Below the surface labels of "hydrophobic" and "polar" lies the question of fit, which this review follows one mutation at a time.

# Design review: a nanobody against a Flavobacteriaceae HPt domain

A tyrosine on one helix is the landmark of this site on the target, an HPt domain-containing protein from Flavobacteriaceae. It offers a ring to pack against and a hydroxyl for hydrogen bonding. Every structure and outcome here is computed, with no measured affinity behind it.

Target sequence: MKEKPNLTYINALSGGDIEFEKKLINIIKKEFPIEKEIYFKNLKEKKYQEVAENVHKLKHKIIILGLENSYELAVTYENNLKEGSLDLKEDFQIILKSMTNFLNTL

Starting nanobody: QWQLVESGGGLVQAGGSLRLSCTASGFNFDLTSMGWYRQTAGNEREWVALITPDGIIIYADSVKGRFTISRDNAKNTVYLQMNSLKPEDTAVYYCTAVVLLTGRSSVRSYWGQGTPVTVSS

Folding the sequences together gives this model.
């Protein structure tokens, strides 16, 4: 069974406050697509140091959506990019797709 | 052993300012969201402000525009700058940390002991 995005972390942050939870989710829904777009643009242009910085930002949203193992993968991918390697790129992009689909259901 | 150490509370006149600090130890700060709750006598705790590791910030409507939360990752510290204080801001202010526990797939909230703030008219 693959790890799936969830709201456990966000629910703990909000402490049951529905308005606070909605505000946080809306911010994530606004920011994530922009961060994802910049990642793909830099990747297409082969700006691997910039891609590593994009992954650095994205991994924090990975953890907020409760994706513990995916966070560790993102850290490894970020380090690979700093060394000029694309190892784990396809796995990371599967994670981004999973997050996109999940956020669209909210 | 984890620890949350709060400081900066006290007595201040209405219209004044205070800066609360909370230093976290024993947490992976890169994975930790930090925030502030407050509680008045006879009421439930309410969120005041939250800041995530990637810099998402949420304020309660009652403090928006008057309070500012920030974090210094090098010092494992979160701050709450409280300006234009009103008597209704009188409360015990609690620092909170919310952590995803790696290896357990669980989330845990941690609380400081609280720092009293009194705003006199």
């Amino acid at each position: 069974m693959k790890e799936k995005p969830n709201l456990t972390y966000i629910n703990a942050l909000s402490g049951g406050d529905i308005e606070f939870e909605k505000k946080l989710i809306n911010i994530i829904k606004k920011e994530f697509p922009i961060e994802k777009e910049i990642y793909f643009k830099n990747l297409k242009e082969k700006k691997y140091q910039e891609v590593a910085e994009n992954v650095h930002k994205l991994k924090h949203k990975i953890i907020i959506l409760g994706l513990e193992n995916s966070y560790e993968l993102a850290v490894t991918y970020e380090n690979n990019l700093k060394e000029g390697s694309l190892d784990l790129k396809e796995d990371f992009q599967i994670i981004l797709k999973s997050m996109t689909n999940f956020l669209n259901t909210l | 052993q984890w620890q949350l150490v709060e400081s900066g509370g006290g007595l201040v006149q209405a219209g004044g300012s205070l800066r609360l600090s909370c230093t976290a130890s024993g947490f992976n700060f890169d994975l930790t969201s930090m925030g502030w709750y407050r509680q008045t006598a006879g009421n439930e705790r309410e969120w005041v402000a939250l800041i995530t590791p990637d810099g998402i910030i949420i304020y309660a409507d009652s403090v928006k525009g008057r309070f500012t939360i920030s974090r210094d990752n090098a010092k494992n510290t979160v701050y709450l700058q409280m300006n234009s204080l009103k008597p209704e801001d009188t409360a015990v202010y609690y620092c909170t940390a919310v952590v995803l526990l790696t290896g357990r797939s669980s989330v845990r909230s941690y609380w400081g002991q609280g720092t009293p703030v009194t705003v006199s008219s």

Numbering runs sequentially along each chain and follows no antibody scheme. At the start, the binder's CDR1 and CDR3 surround that tyrosine, target Y9. CDR2 covers a hydrophobic patch formed by target L13, F20, L24 and I27, while binder D54 and D61 form salt bridges with target K61 and K23, respectively. Each round mutates the incumbent, the best design so far, and is judged against it.

## Round 1: I57->L and I58->F

Honestly, the I57->L, I58->F mutant looks like a step backward in the prediction. Binder F58 keeps the isoleucine's contacts with target F20, K23 and I27 and adds L24, while position 57 loses its faint touch on I27. Binder D54 also ends up near the like-charged target E35. Repulsion or an awkwardly fitting ring may outweigh the added packing. Neither mutation is kept.

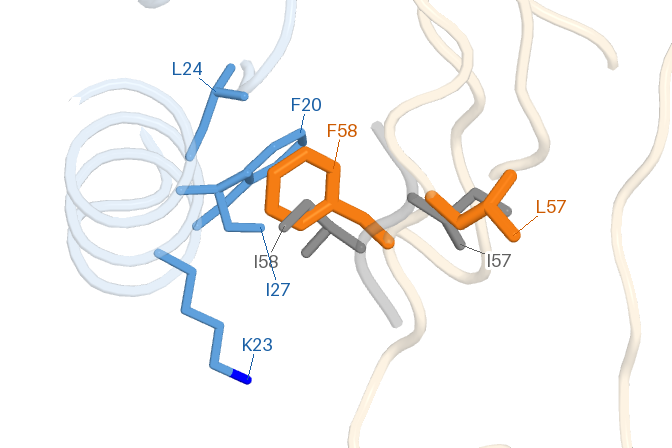
I58->F and I57->L by target F20, K23, L24 and I27, with old side chains gray, new ones orange and target residues blue. Each close-up shows one of several predicted models, with close polar atoms joined by dashes; the description keeps to bonds found in a majority of the models.

## Round 2: L101->M

The L101->M variant is predicted to bind about as well as the incumbent, which stays. Either side chain only grazes target E68, so this CDR3 position probably has little to offer here. Binder L31 loses its backbone hydrogen bond to target Y9 at no evident cost.

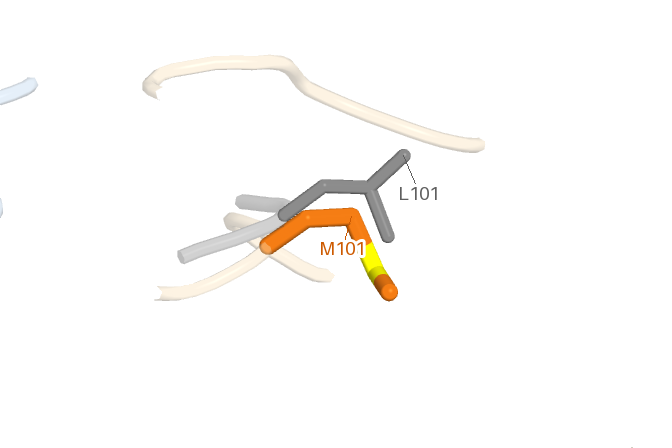
L101->M, with no target residue close enough to draw.

## Round 3: V98->W and T102->Y

With V98->W and T102->Y, the modelled complex seems just as tightly bound. Binder W98 trades a backbone hydrogen bond to target Y9 for a bond to the backbone of target A12, and binder Y102 reaches target E72 as well as E68. Lost contacts at binder L31, S33 and S105 may cancel these gains. The incumbent stays.

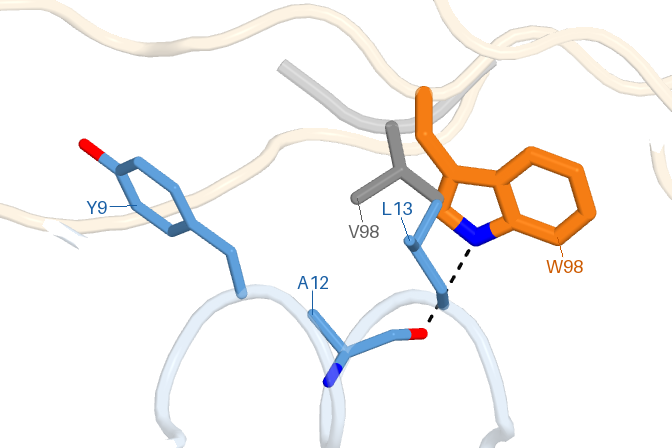
V98->W beside target Y9, A12 and L13.

## Round 4: L100->V

The L100->V mutant looks like a wash in the prediction and is set aside. The shorter CDR3 side chain still meets target Y9, I63 and E68 but no longer reaches G66, suggesting that this last contact is dispensable.

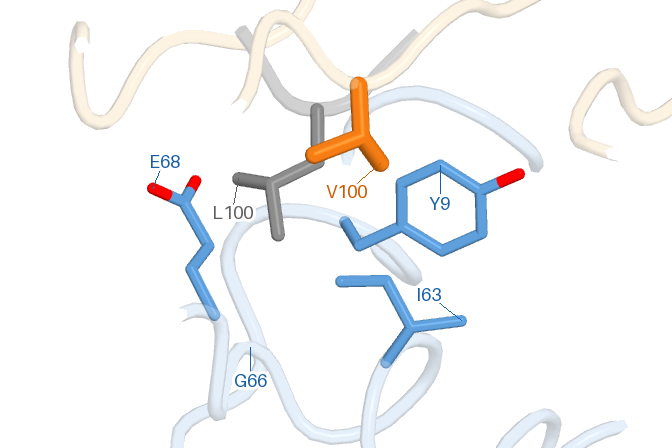
L100->V among target Y9, I63, G66 and E68.

## Round 5: D30->E and L100->I

The D30->E, L100->I variant is expected to match the incumbent. The longer acid in CDR1 gives up hydrogen bonds to target H60 and Y71. Binder I100 keeps target I63 and E68 but leaves Y9 and G66. An even result could mean two harmless changes or two opposing ones, and the pair is not kept.

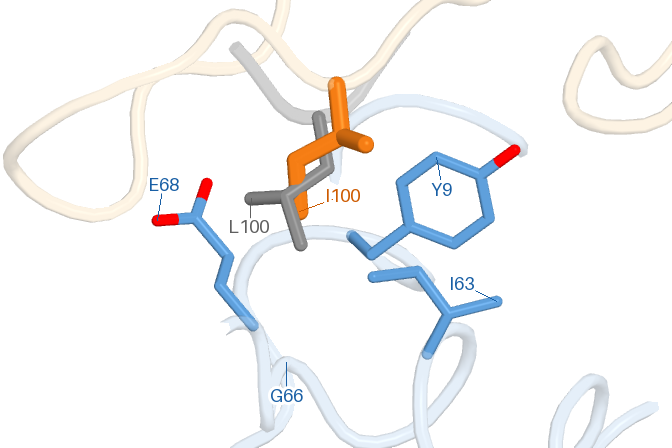
L100->I near target Y9, I63, G66 and E68.

## Round 6: D30->N, D54->E and I56->L

With D30->N, D54->E and I56->L, the modelled complex seems more loosely bound. Binder N30 loses the hydrogen bonds to target H60 and Y71, and binder E54, though still acidic, loses the salt bridge to target K61. Binder L56 covers target L24 and I27 as before, so the polar losses are the likelier cause. All three are dropped.

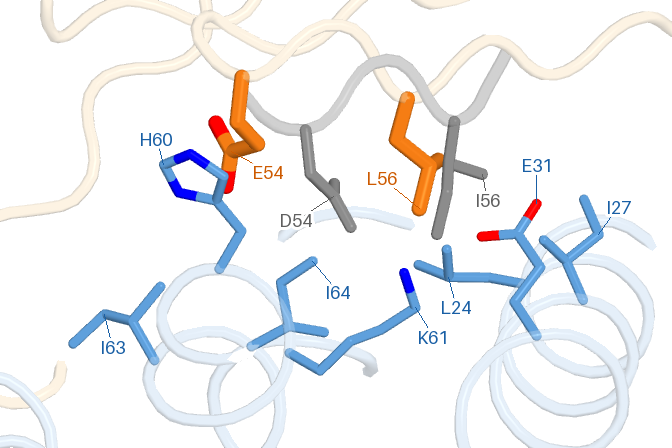
I56->L and D54->E with target L24, I27, H60 and K61.

## Round 7: L100->I

Alone, L100->I looks like an improvement in predicted binding and joins the incumbent. The beta-branched side chain rests on target Y9 and I63, releasing G66 and E68. Elsewhere, binder D30 gains a salt bridge to target K59 and binder D54 a backbone hydrogen bond to target K57, although CDR1 loses some bonding to target Y9.

The benefit may come from a small resettling of the whole interface. Comparison with round 5 suggests that D30->E was cancelling it there.

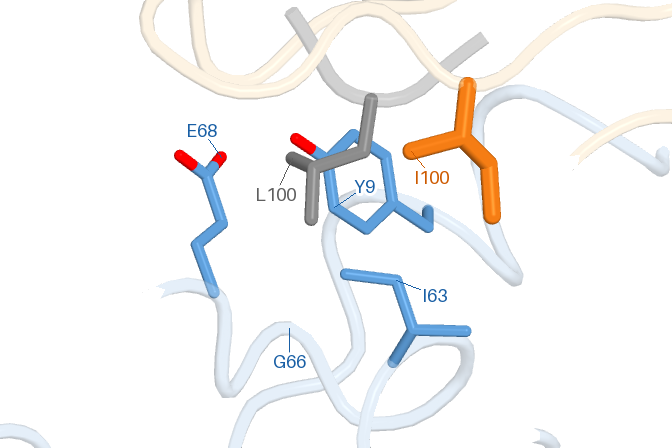
L100->I against target Y9, I63, G66 and E68.

## Round 8: D54->N, I57->M and L101->K

The D54->N, I57->M, L101->K variant should, by prediction, bind less tightly than the incumbent. Neutral binder N54 still touches target H60 but loses the links to K61 and K57. Binder K101 lacks the leucine's backbone hydrogen bond to target Y9, and binder M57 stays peripheral. The aspartate plausibly earns its place despite nearby target E31 and E35, though its effect is not isolated. None is kept.

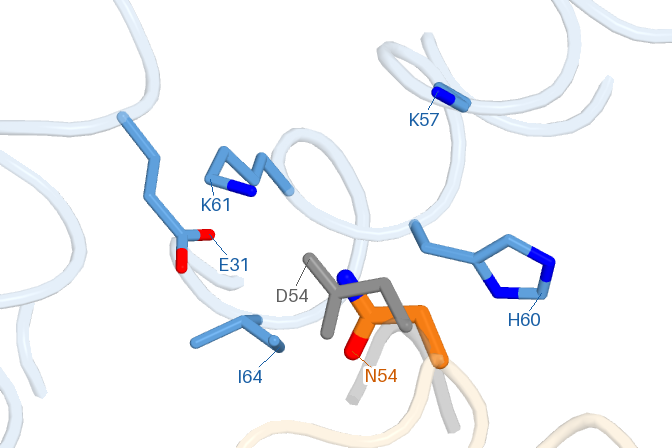
D54->N among target E31, K57, H60, K61 and I64.

## Round 9: L31->W, I56->R and T102->I

With L31->W, I56->R and T102->I, predicted binding seems far weaker, and the set is discarded. The binder cannot be placed reliably, so there are no new contacts to read. Binder L31 had lain against target I63 and Y71, binder I56 against target L24 and I27, and binder T102 against target E68. A charge on the hydrophobic patch or excess bulk in CDR1 could be responsible.

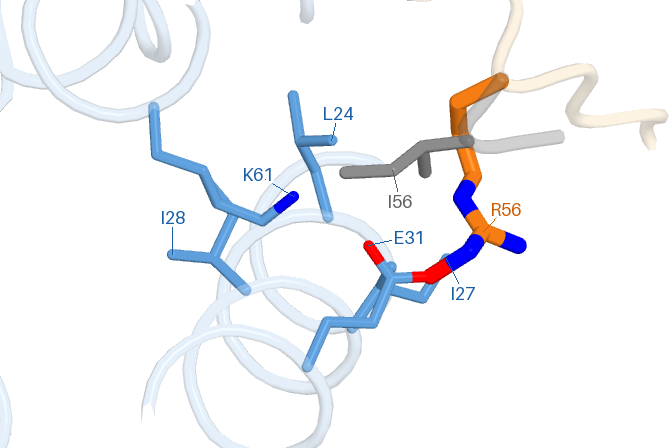
I56->R near target L24, I27, I28, E31 and K61.

## Round 10: L50->D and I56->F

Honestly, the L50->D, I56->F mutant looks like a large step backward in the prediction, again with no trustworthy binding geometry. Binder L50 had contacted target F20, where an aspartate would probably shed water without finding a charged partner. A ring at binder position 56 might also crowd target L24 and I27. The incumbent stands.

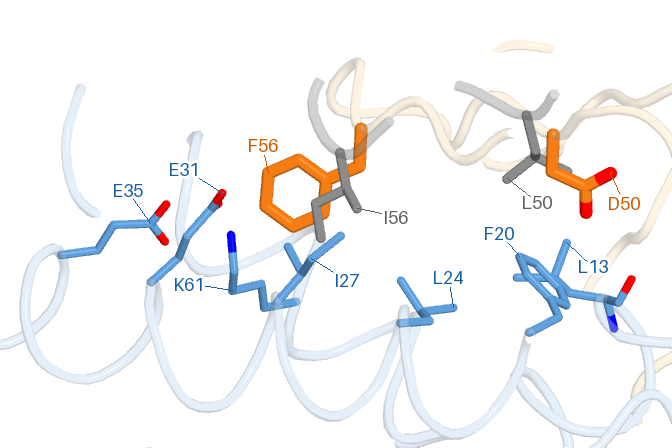
I56->F and L50->D by target L13, F20, L24 and I27.

## Round 11: S105->K

The S105->K variant is expected to bind as well as the incumbent and is not adopted. Like the serine, binder K105 only skims target T8, Y9 and E68. No salt bridge forms, so having an opposite charge nearby is apparently not enough.

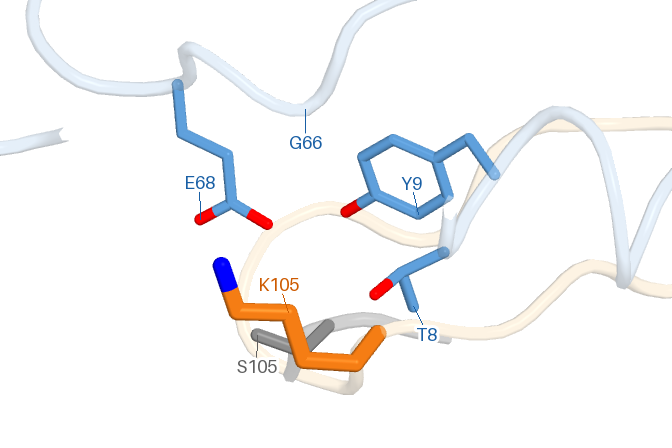
S105->K beside target T8, Y9, G66 and E68.

## Round 12: P53->L, T102->L and S109->R

With P53->L, T102->L and S109->R, the modelled complex seems more tightly bound, and all three carry forward. Binder L53 extends from target H60 onto the hydrophobic I63 and I64. Binder L102 adds target I63 and Y71 to its E68 contact. Binder R109 reaches the backbone of target A12 and L13 with hydrogen bonds, where serine made no lasting contact.

Each longer side chain finds chemically suitable surface, but the credit cannot be divided among them.

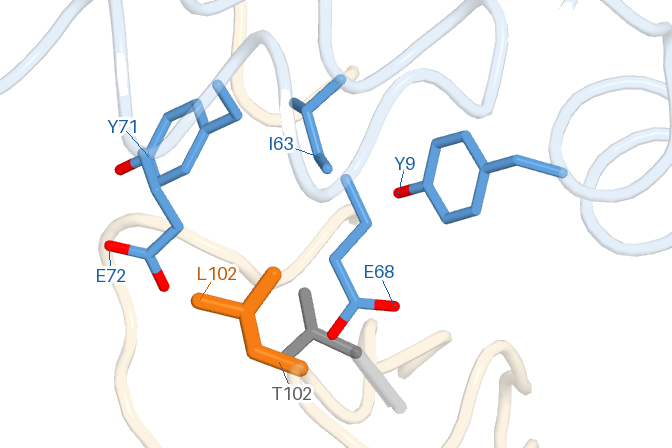
T102->L with target Y9, I63, E68, Y71 and E72.

## Round 13: L50->I and V99->P

The L50->I, V99->P mutant looks like a predicted improvement and becomes the incumbent. Binder I50 meets target L13 and F20 just as leucine did, and position 99 goes from no stable contact to brushing target Y9. Binder S33 and V98 gain backbone hydrogen bonds to that tyrosine, while binder D30 and S105 lose bonds to target H60 and E68. Proline may hold CDR3 in a useful shape, though isoleucine could also contribute.

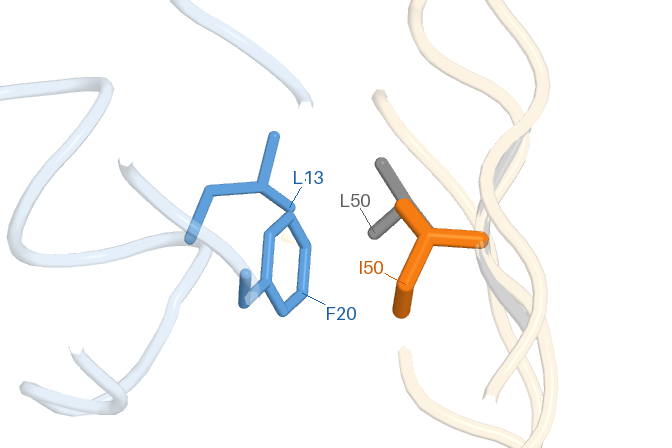
L50->I against target L13 and F20.

## Round 14: S33->Y, I56->T and G103->A

The S33->Y, I56->T, G103->A variant is predicted to bind far less tightly and is dropped. Binder Y33 replaces the serine's hydrogen bonds to target Y9 with packing, and binder L53 comes away from target Y9, I63 and I64. Binder T56 retains target I27 but loses L24 and E31, and binder A103 loses the glycine's backbone bond to target E68. Crowding at position 33 is one of several plausible causes.

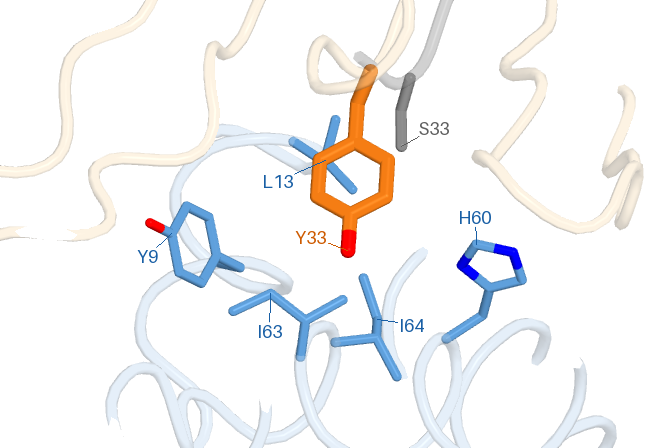
S33->Y among target Y9, L13, H60, I63 and I64.

## Round 15: L31->H, V98->I and I100->Y

With L31->H, V98->I and I100->Y, the computed complex seems more loosely bound. Binder H31 adds a hydrogen bond to target Y71, binder I98 preserves the valine's contacts, and binder Y100 adds target G66 and a hydrogen bond to E68. Only binder I50's contact with target L13 is lost, so the contacts explain the result poorly. The incumbent stays.

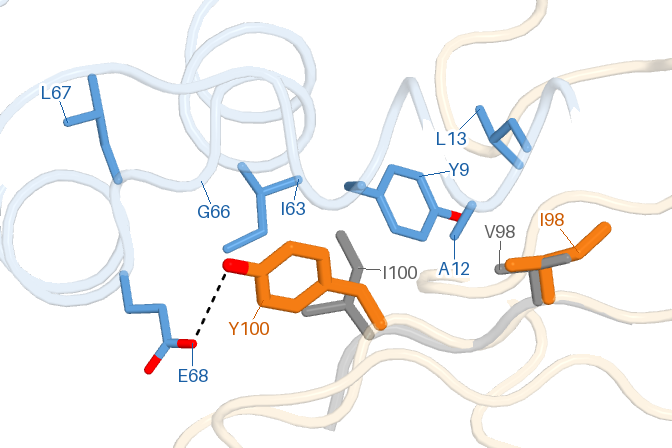
I100->Y and V98->I near target Y9, L13, I63, G66 and E68.

## Round 16: S33->W

The S33->W mutant looks like a major setback in predicted binding and is rejected. The indole lies against target L13, L24 and I64, but the hydrogen bonds to target Y9 vanish and binder L53 loses target Y9 and I64. This single mutation isolates position 33 and, consistent with round 14, suggests that a large ring there disrupts both bonding and neighbouring packing.

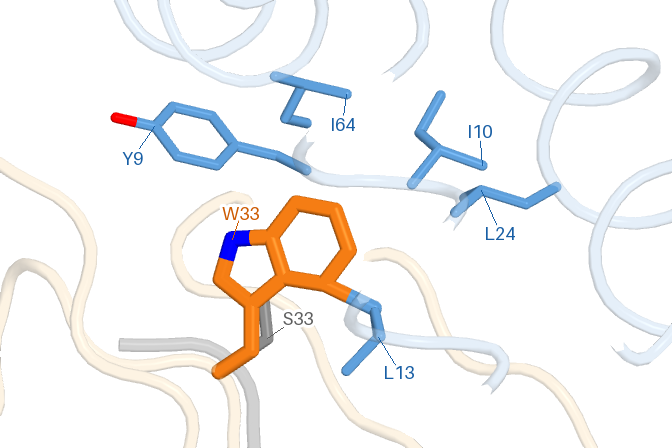
S33->W among target Y9, I10, L13, L24 and I64.

## Round 17: L31->T, T52->Q and I100->Q

The L31->T, T52->Q, I100->Q variant is expected to bind much less tightly and is not kept. Binder T31 still meets target Y71, binder Q100 still meets target Y9 and I63, and binder Q52 presses on target L13, L24 and I64, which threonine only grazed. Lost contacts cannot explain this. Burying polar amides against hydrophobic surface without hydrogen bond partners might.

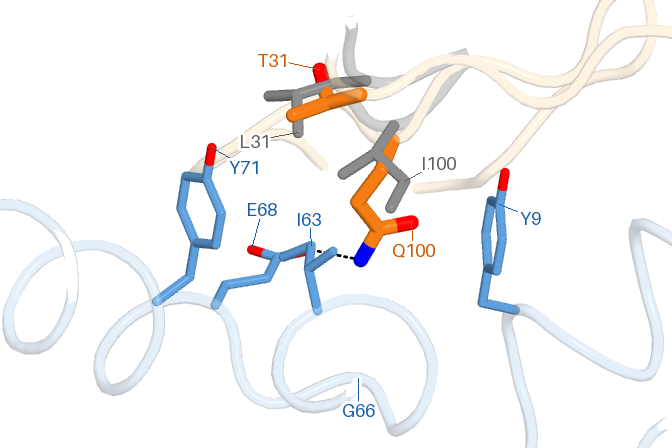
I100->Q and L31->T with target Y9, I63, G66, E68 and Y71.

## Round 18: I57->V and I58->M

With I57->V and I58->M, the modelled complex seems about as tightly bound, so the incumbent remains. Binder V57 stays marginal, and binder M58 covers the same target F20, K23, L24 and I27, though binder Y59 loses its backbone bond to target K23. A flexible hydrophobic chain appears to be an adequate substitute here.

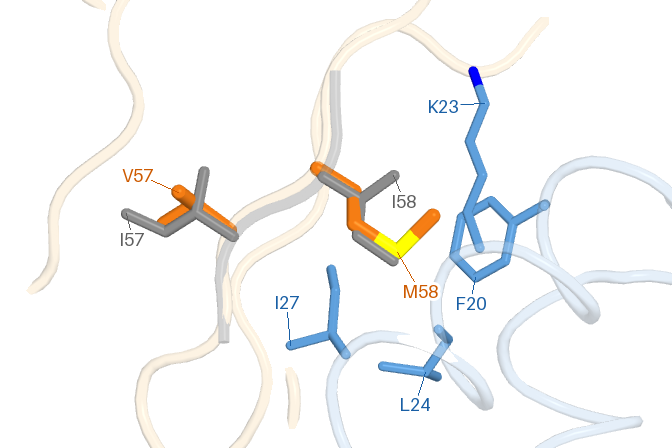
I58->M and I57->V by target F20, K23, L24 and I27.

## Round 19: I56->L and V107->Y

Honestly, the I56->L, V107->Y mutant looks like a wash in the prediction and is not adopted. Binder L56 keeps target L24 and I27 while exchanging E31 for I28. Binder Y107 adds target T8 to Y9 and A12. Binder T52 picks up the contact with target L24 that binder I58 loses, so packing seems mostly redistributed.

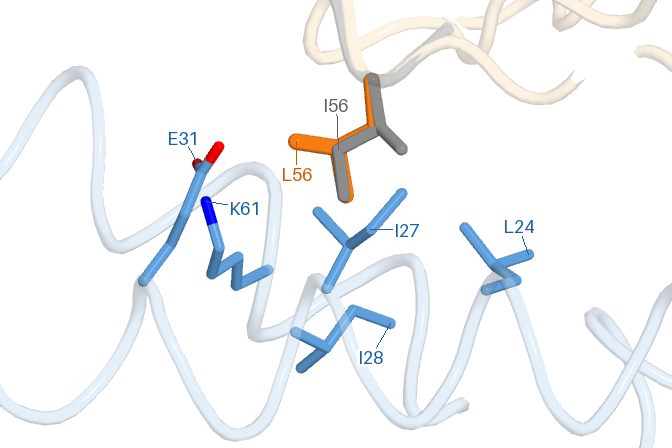
I56->L beside target L24, I27, I28, E31 and K61.

## The design with L50->I, P53->L, V99->P, L100->I, T102->L and S109->R

The best design is the incumbent from round 13, which also carries the mutations of rounds 7 and 12. It is predicted to bind far better than the start, and its interface is modelled with confidence.

Final sequence: QWQLVESGGGLVQAGGSLRLSCTASGFNFDLTSMGWYRQTAGNEREWVAIITLDGIIIYADSVKGRFTISRDNAKNTVYLQMNSLKPEDTAVYYCTAVPILLGRSSVRRYWGQGTPVTVSS

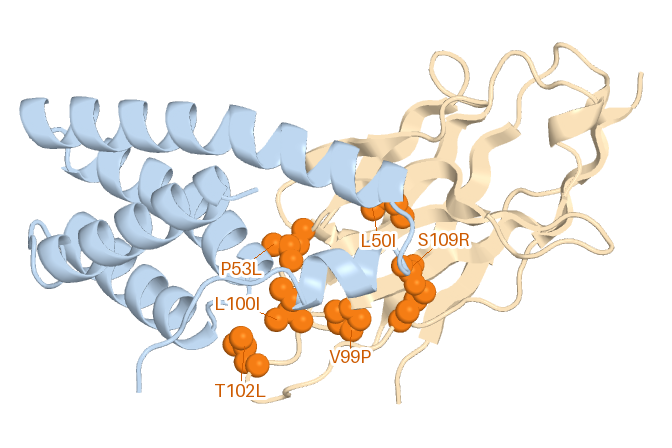
The final complex, with the target pale blue, the binder pale orange and side chains that differ from the start as orange spheres.

## What this target wants

Around target Y9, the predictions favor a small hydrogen-bonding serine at binder position 33, a backbone bond from binder V98, and isoleucine at 100. On the hydrophobic surface they favor aliphatic binder side chains: 50 over target L13 and F20, 56 and 58 over target L24 and I27, and 53 over target I63 and I64. Binder I50, L53, P99, L102 and R109 are supported only in the groups in which they arrived.

At the polar rim, the favored design pairs binder D54 with target K61, binder R109 with the backbone of target A12 and L13, and the backbone of binder G103 with target E68. Binder W47 and D61 also make contacts but are untested.

The predictions argue most directly against a large aromatic at binder position 33. Grouped mutations also caution against replacing binder D54, placing polar or charged side chains at 50, 56 or 100, or putting glutamine at 52. Extra contacts alone are a poor guide, since several variants gain them and still lose predicted affinity.